# Side-chain recognition between an antibody Fv and a helix-turn-helix regulator

The target was a bacterial helix-turn-helix transcriptional regulator.

Target sequence: MNLAKLRGVLAEKGITQRELAKKLGLTTKSVNAKLNGRCKISVDEAASMSKILELKEPSRIFFD

Starting Fv, with heavy (HC) and light (LC) chains each numbered sequentially: VH: QVQLVQSGAEVKKPGASVKVSCKASGYTFTDYHMHWVRQAPGQGLEWMGYILPKDGFTKYNEKFKGKATMTSDTSASTAYMELSSLRSDDTAVYYCARHLSEDDGTLAYWGQGTTVTVSS VL: DIVMTQSPSTLSASVGDRVTITCKASQSVLEDLAWYQQKPGKAPKLLISDASSLQSGVPSRFSGSGSGTEFTLTISSLQPDDFATYFCQQYNSIPWTFGQGTKLEIK

Here is the predicted structure of the unmutated complex.
């Protein structure tokens, strides 16, 4: 899982962690923890992030 | 002051559908997710998913994909959940609920519940 | 899905007793844990958020503690109004999940 790439996509698209948390149905605190590797990103969450962020190749972020 | 008022009890036959409503008042309806939670008789609580009325974005618990459809009408401050192809194991109380604040995952405000009974 | 396991499933107690209900998560949920009280025929009532934060209007005899995978709800001196079913809920991961419930009965 490439969290640095994931954080980079947020910065590139101008999407805040708070906005992402709201779309995921999570708290900003939980999203911050997940993006910094302090707790796990579930498969369902990864799928939701891929849709919200319109990721071209989500497998390069979440599975490699 | 936050209130969630749900539609009345429903009795349905297998194969039918039902649409439960949840009218919200006392807050800006578009700012908060509306969650739906199921409780089968004598059972615990199951989170079904939510809708964000601002843009209609939905997230479903995978267990209920294809069973439940969540919508809202912002002009009426009302959320809806439709259950399709009802079976007897869909018999439950269905709650709408809102979290305490915009950046929170707890469910602080609950509707009174809508009993859906599916029997032949 | 994160499995939330409560113990005990049923607890018999008397007015004035100190009672403790536990909730274990199958993986860390940090402090993203709530406790609810539910009486028959009524919607759940939020008691505690963030593992230990007591909601406004909830009596101070209720307290919560824990972090990560293990959490407790404690009632320091049981009152007649406290006989109900209690649920924990995690909100760290989607889908959000609840414990199976602990029924607190009068002895």
């Amino acid at each position: 899982m490439n969290l640095a790439k994931l954080r980079g996509v947020l910065a590139e698209k101008g999407i805040t962690q708070r906005e992402l948390a709201k779309k995921l149905g999570l708290t900003t605190k939980s999203v911050n923890a997940k993006l910094n590797g302090r707790c796990k990103i579930s498969v369902d969450e990864a799928a939701s992030m891929s849709k919200i962020l319109e990721l071209k190749e989500p497998s390069r972020i979440f599975f490699d | 002051q936050v209130q969630l008022v749900q539609s009345g009890a429903e009795v349905k036959k297998p194969g039918a559908s039902v649409k439960v409503s949840c009218k919200a008042s006392g807050y800006t309806f578009t700012d908060y997710h509306m969650h739906w939670v199921r409780q089968a008789p004598g059972q615990g609580l199951e989170w079904m998913g939510y809708i964000l009325p601002k843009d209609g974005f939905t997230k479903y618990n995978e267990k209920f994909k294809g069973k439940a459809t969540m919508t809202s009408d912002t002009s009426a401050s009302t959320a809806y959940m439709e259950l399709s192809s009802l079976r007897s194991d869909d018999t439950a109380v269905y709650y709408c609920a809102r979290h305490l604040s915009e950046d929170d995952g707890t469910l602080a405000y609950w509707g009174q519940g809508t009993t859906v009974t599916v029997s032949s | 899905d994160i499995v939330m396991t409560q113990s005990p499933s049923t607890l018999s107690a008397s007015v004035g007793d100190r009672v403790t209900i536990t909730c274990k998560a199958s993986q860390s949920v940090l402090e993203d844990l709530a406790w609810y009280q539910q009486k028959p025929g009524k919607a759940p009532k939020l008691l505690i958020s963030d593992a230990s934060s007591l909601q406004s209007g909830v009596p101070s005899r209720f307290s919560g503690s824990g972090s990560g995978t293990e959490f407790t709800l404690t009632i320091s001196s049981l009152q007649p109004d406290d006989f109900a079913t209690y649920f924990c809920q995690q909100y760290n991961s989607i889908p959000w999940t609840f414990g199976q419930g602990t029924k607190l009965e009068i002895k």

All structures and binding outcomes described here came from computation, not from experiment.

## The light-chain loops and the acidic stretch of CDR-H3

The first mutant carried LC I94->Q in CDR-L3, where isoleucine lay against target D44 and E45 and hydrogen-bonded to E45 through its backbone. It was predicted to bind more weakly than the start, which remained the running best. Glutamine reached target L26 and bonded to the backbone of L24, but these contacts apparently did not repay the lost packing on D44 and E45.

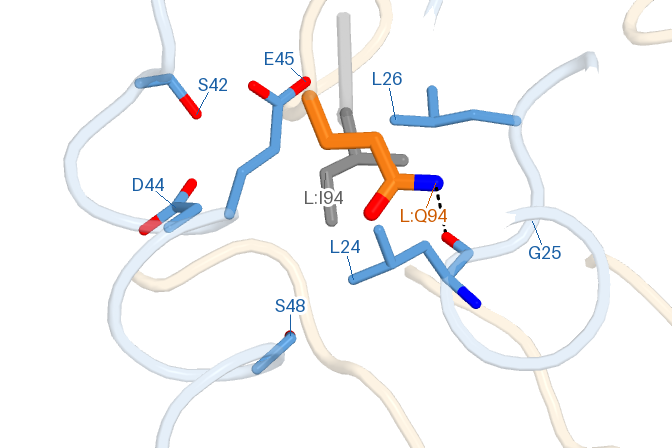
LC I94->Q, with the old side chain in gray, the new one in orange and target residues, including L24, L26, D44 and E45, in blue. Each close-up shows one of several predicted models, with close polar atoms joined by dashes; the description keeps to bonds found in a majority of the models.

In CDR-H3, HC E102->S replaced a glutamate that formed a salt bridge with target K22. Predicted binding was weaker. Serine made no lasting contact with the target, suggesting that this position needed a negative charge to engage the lysine.

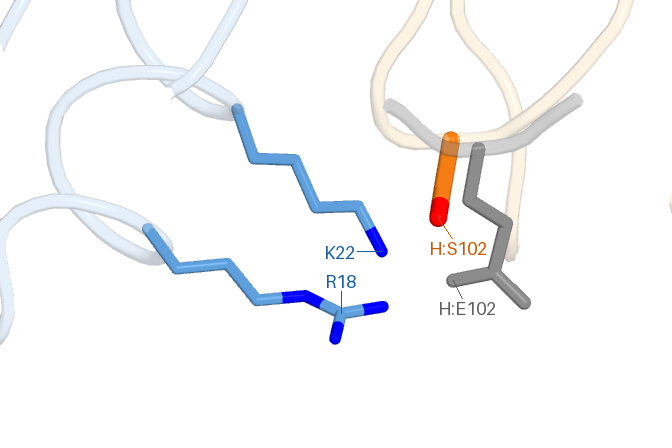
HC E102->S near target R18 and K22.

The neighboring replacement, HC D103->W, changed an aspartate that paired with target R18 and hydrogen-bonded to both the side chain and backbone of T28. This mutant was predicted to bind far more weakly. Tryptophan rested against R18 but kept none of the polar contacts, probably because an indole can neither balance a positive charge nor accept hydrogen bonds as a carboxylate does.

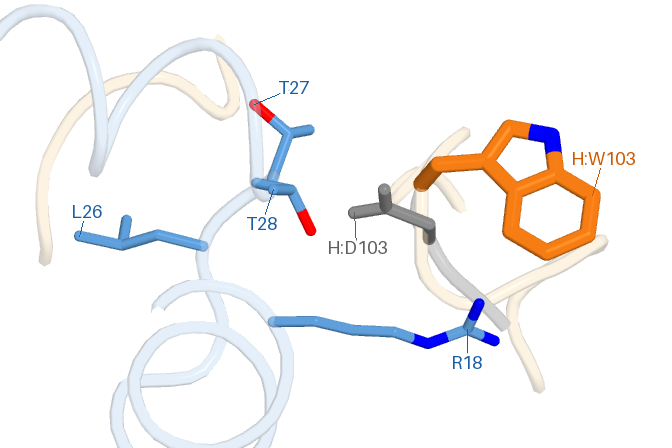
HC D103->W beside target R18, T27 and T28.

LC L30->Y enlarged a CDR-L1 leucine that only grazed target A33 and C39. The mutant was expected to bind more weakly, so the start remained the running best. Tyrosine settled against C39, and the contacts offered no clear explanation for the decline.

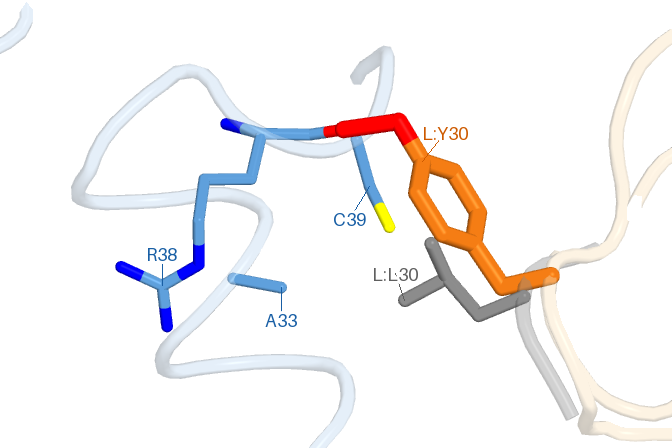
LC L30->Y with target A33, R38 and C39.

HC T106->A shortened a CDR-H3 threonine that had no persistent contact with the target. This mutant was predicted to bind more tightly and became the running best. Alanine also stayed clear of the target, but contacts shifted elsewhere. HC H33 moved its hydrogen bond from the backbone of target K22 to that of K23, HC Y50 and HC K59 gained bonds to the backbones of target L24 and D44, respectively, and HC D31 lost its bond to K22. The benefit was presumably indirect, perhaps arising from how the loop sat.

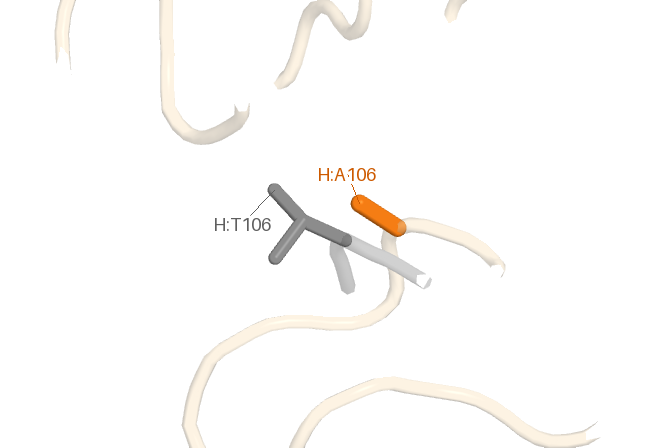
HC T106->A, with no target residue close enough to be drawn.

## CDR-H1 and CDR-H2 at target K22 and K23

With HC A106 carried forward, HC L52->Y replaced a CDR-H2 leucine that brushed target K23. Much weaker binding was predicted. Tyrosine leaned on target K22, while HC F57 lost its contact with K23. The larger ring may have disturbed the fit of its neighbors around these lysines.

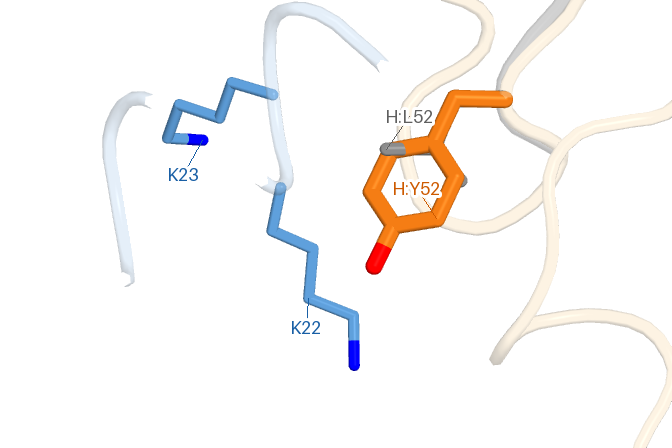
HC L52->Y next to target K22 and K23.

In CDR-H1, HC H33->A removed the imidazole that hydrogen-bonded to the backbone of target K23. The mutant was predicted to bind far more weakly than the running best. Alanine made no stable contact, and although HC Y50 gained bonds to the target backbone, HC K59 lost its hold on target D44, including a salt bridge. The histidine therefore seemed to help position the target as well as bond to it.

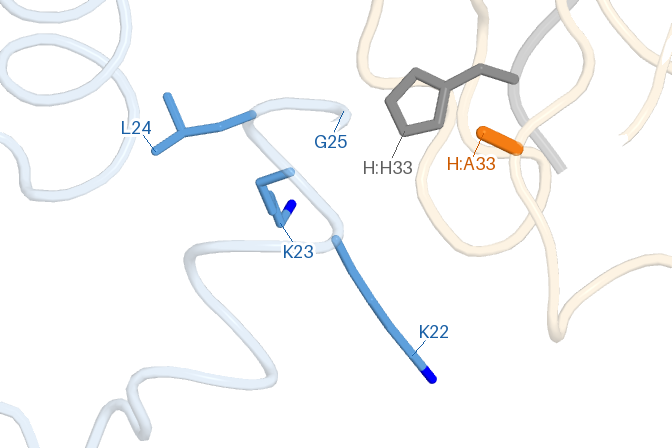
HC H33->A facing target K22, K23, L24 and G25.

HC D55->N exchanged a CDR-H2 aspartate, salt-bridged to target K23, for its neutral amide. Predicted binding weakened sharply. Asparagine failed to hold the lysine despite its nearly identical size, which pointed to charge as the important property.

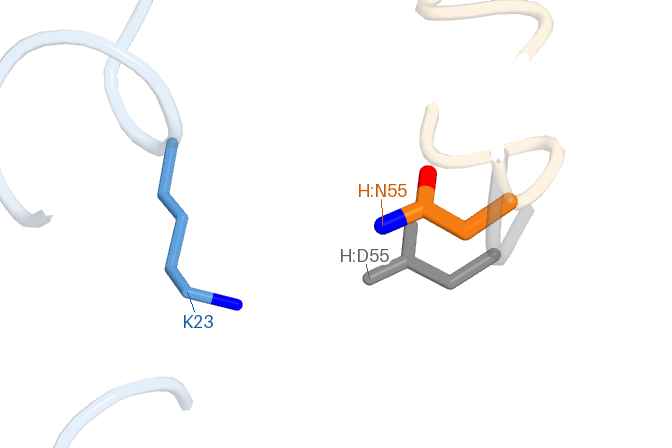
HC D55->N opposite target K23.

HC D55->S put a small hydroxyl side chain in place of the same salt-bridging aspartate. This mutant, too, was predicted to bind far more weakly. Serine found no steady partner on the target. Together, the two replacements suggested that polarity alone could not stand in for the ion pair with K23.

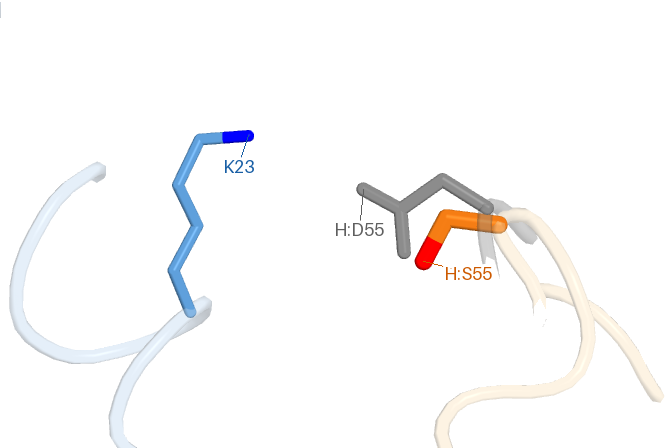
HC D55->S opposite target K23.

## CDR-H3 and CDR-L3 around the target's G25–T27 loop

HC E102->D shortened a glutamate that, in the running best, formed salt bridges with target R18 and K22 and lay along K22. The mutant was predicted to bind more tightly and took over as the running best. Aspartate preserved those contacts, while HC D31 regained its backbone bond to K22 and HC H33 met target G25. The shorter acid may have supplied the same charge with less flexibility to lose on binding.

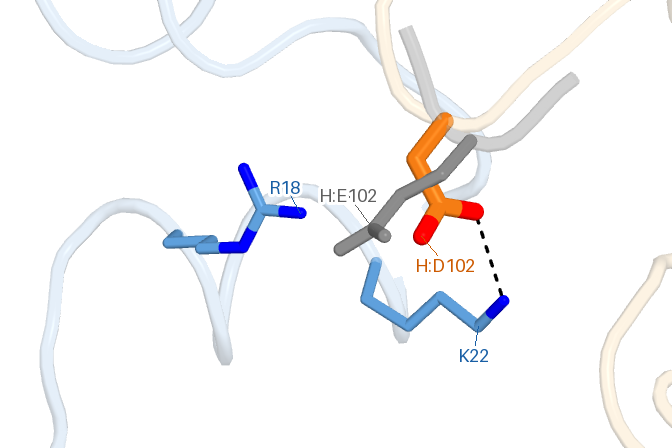
HC E102->D near target R18 and K22.

On this background, LC I94->Y replaced the isoleucine that rested on target D44 and E45 and bonded through its backbone to S42 and E45. The prediction was for much weaker binding. Tyrosine kept the backbone bonds and the E45 contact, touched target L26 and bonded to the backbones of L24 and G25, but neither it nor HC K59 packed against D44. Like glutamine, it reached toward L24 and gave up D44, suggesting that a compact, branched side chain fitted better than a longer one offering extra hydrogen bonds.

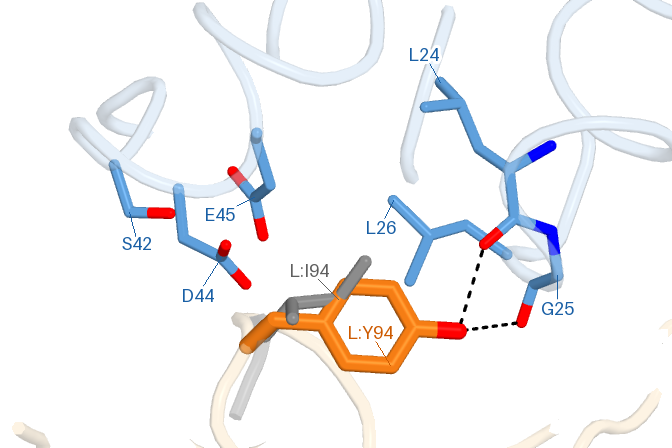
LC I94->Y among target L24, G25, L26, D44 and E45.

HC G105->P changed a CDR-H3 glycine that made only glancing contact with target T27. Tighter binding was predicted, and the replacement joined HC A106 and HC D102 in the running best. Proline nestled against target G25, L26 and T27, and HC D103 recovered its hydrogen bonds to target T28. The ring probably both filled space against the target loop and restrained CDR-H3 in a useful shape.

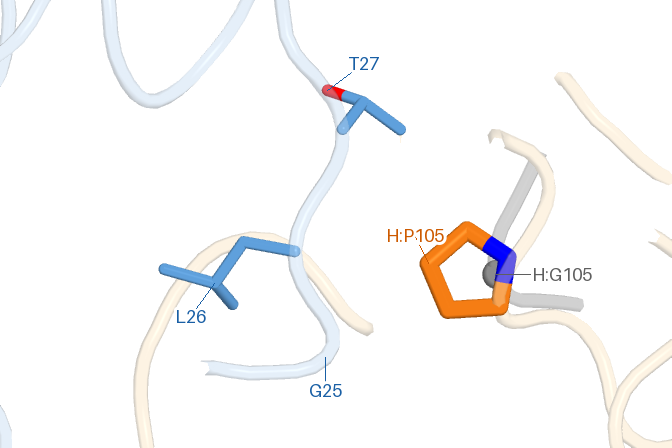
HC G105->P beside target G25, L26 and T27.

LC W96->H reduced the size of a CDR-L3 aromatic side chain that covered target G25 and L26. This mutant was predicted to bind more weakly. Histidine hydrogen-bonded to the backbone of G25 but lost the packing, and HC H33 slipped away from target K23. The broad face of tryptophan was apparently worth more here than the polar contact.

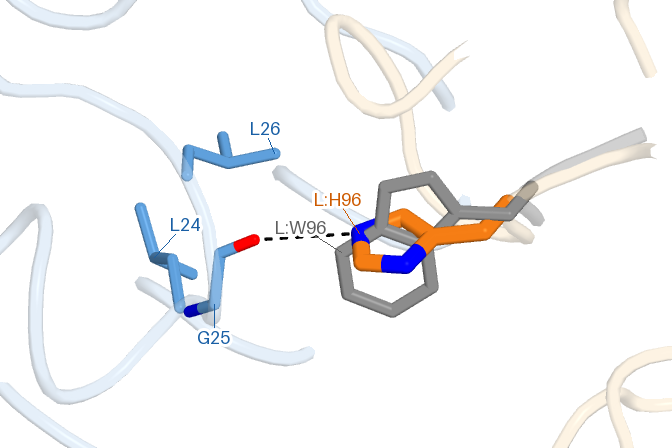
LC W96->H alongside target L24, G25 and L26.

HC D103->E lengthened the aspartate that now lay against target T28 and bonded to its side chain and backbone. Predicted binding was essentially unchanged, and aspartate was retained. Glutamate kept the bond to the T28 side chain and gained a salt bridge with target R18, but lost the backbone bond and the packing on T28. The exchange appeared roughly even, consistent with a site that needed a carboxylate but tolerated either length.

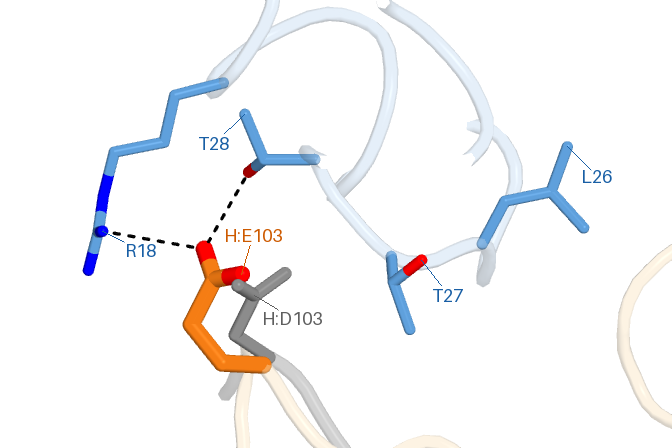
HC D103->E with target R18, T27 and T28.

In CDR-L3, LC P95->Y replaced a proline that skimmed target D44. The mutant was expected to bind more weakly. Tyrosine pressed against D44, and LC D1 no longer sat close to that like charge, but LC I94 lost its backbone bond to target S42. Proline may have mattered chiefly by holding the neighboring backbone in position.

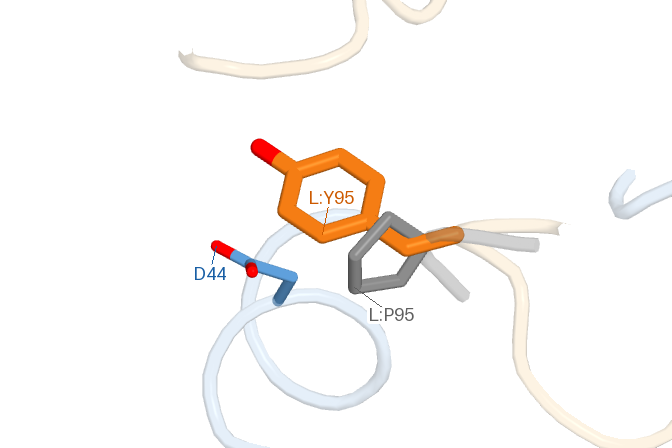
LC P95->Y next to target D44.

HC P105->Y substituted an aromatic side chain for the proline lying against target G25, L26 and T27. It was predicted to bind far more weakly, and proline stayed. Tyrosine touched the same residues, but HC H33 shifted from target K23 to K22, and HC K59 lost its salt bridge with target D44. Since proline outranked both glycine and tyrosine, its advantage likely lay in combining modest bulk with a constrained backbone.

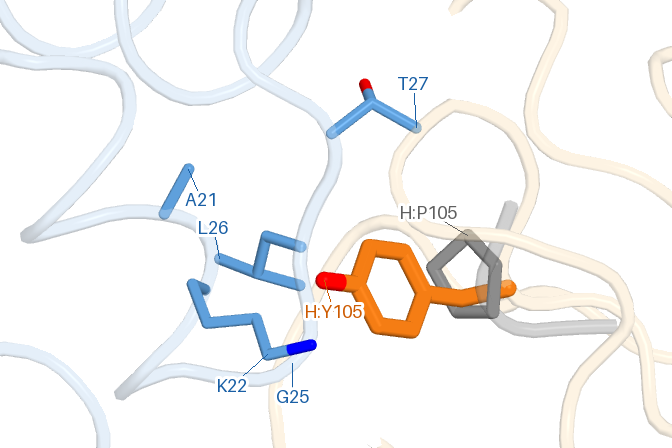
HC P105->Y with target A21, K22, G25, L26 and T27.

## The interface as a whole

The best design overall combined HC E102->D, HC G105->P and HC T106->A, all in CDR-H3. It was predicted to bind far more tightly than the start, and its interface was modelled with confidence.

Final Fv: VH: QVQLVQSGAEVKKPGASVKVSCKASGYTFTDYHMHWVRQAPGQGLEWMGYILPKDGFTKYNEKFKGKATMTSDTSASTAYMELSSLRSDDTAVYYCARHLSDDDPALAYWGQGTTVTVSS VL: DIVMTQSPSTLSASVGDRVTITCKASQSVLEDLAWYQQKPGKAPKLLISDASSLQSGVPSRFSGSGSGTEFTLTISSLQPDDFATYFCQQYNSIPWTFGQGTKLEIK

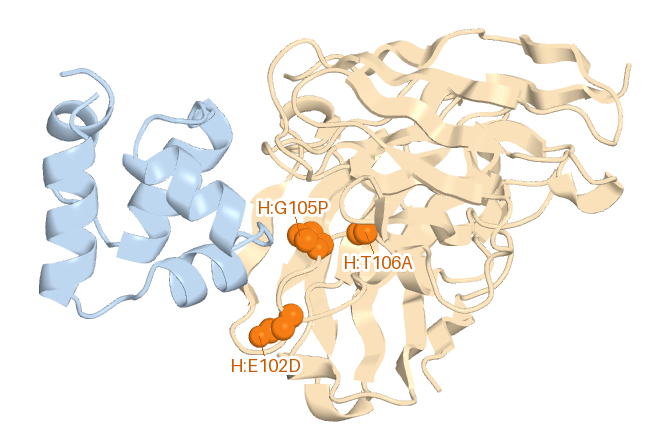
The final complex, with the target in pale blue, the binder in pale orange and the side chains that differ from the start as orange spheres.

For this target, the predictions favored well-placed acids: aspartate at HC 55 for target K23, aspartate over glutamate at HC 102 for target K22, and either acid at HC 103 for target T28. Along the target's K23–T27 stretch, they favored histidine at HC 33 to bond to the backbone, with a compact proline at HC 105 and a broad tryptophan at LC 96 against the loop. Near target S42, D44 and E45, they preferred a branched isoleucine at LC 94 followed by proline at LC 95. Away from direct contact, alanine outranked threonine at HC 106.

The predictions disfavored neutralizing those acids, shrinking HC H33 or LC W96, and putting a longer polar side chain at LC 94. They also disfavored tyrosine in place of the smaller residues at HC 52, HC 105, LC 30 and LC 95. New contacts generally did not help when they came at the cost of an existing charge pair or a close fit.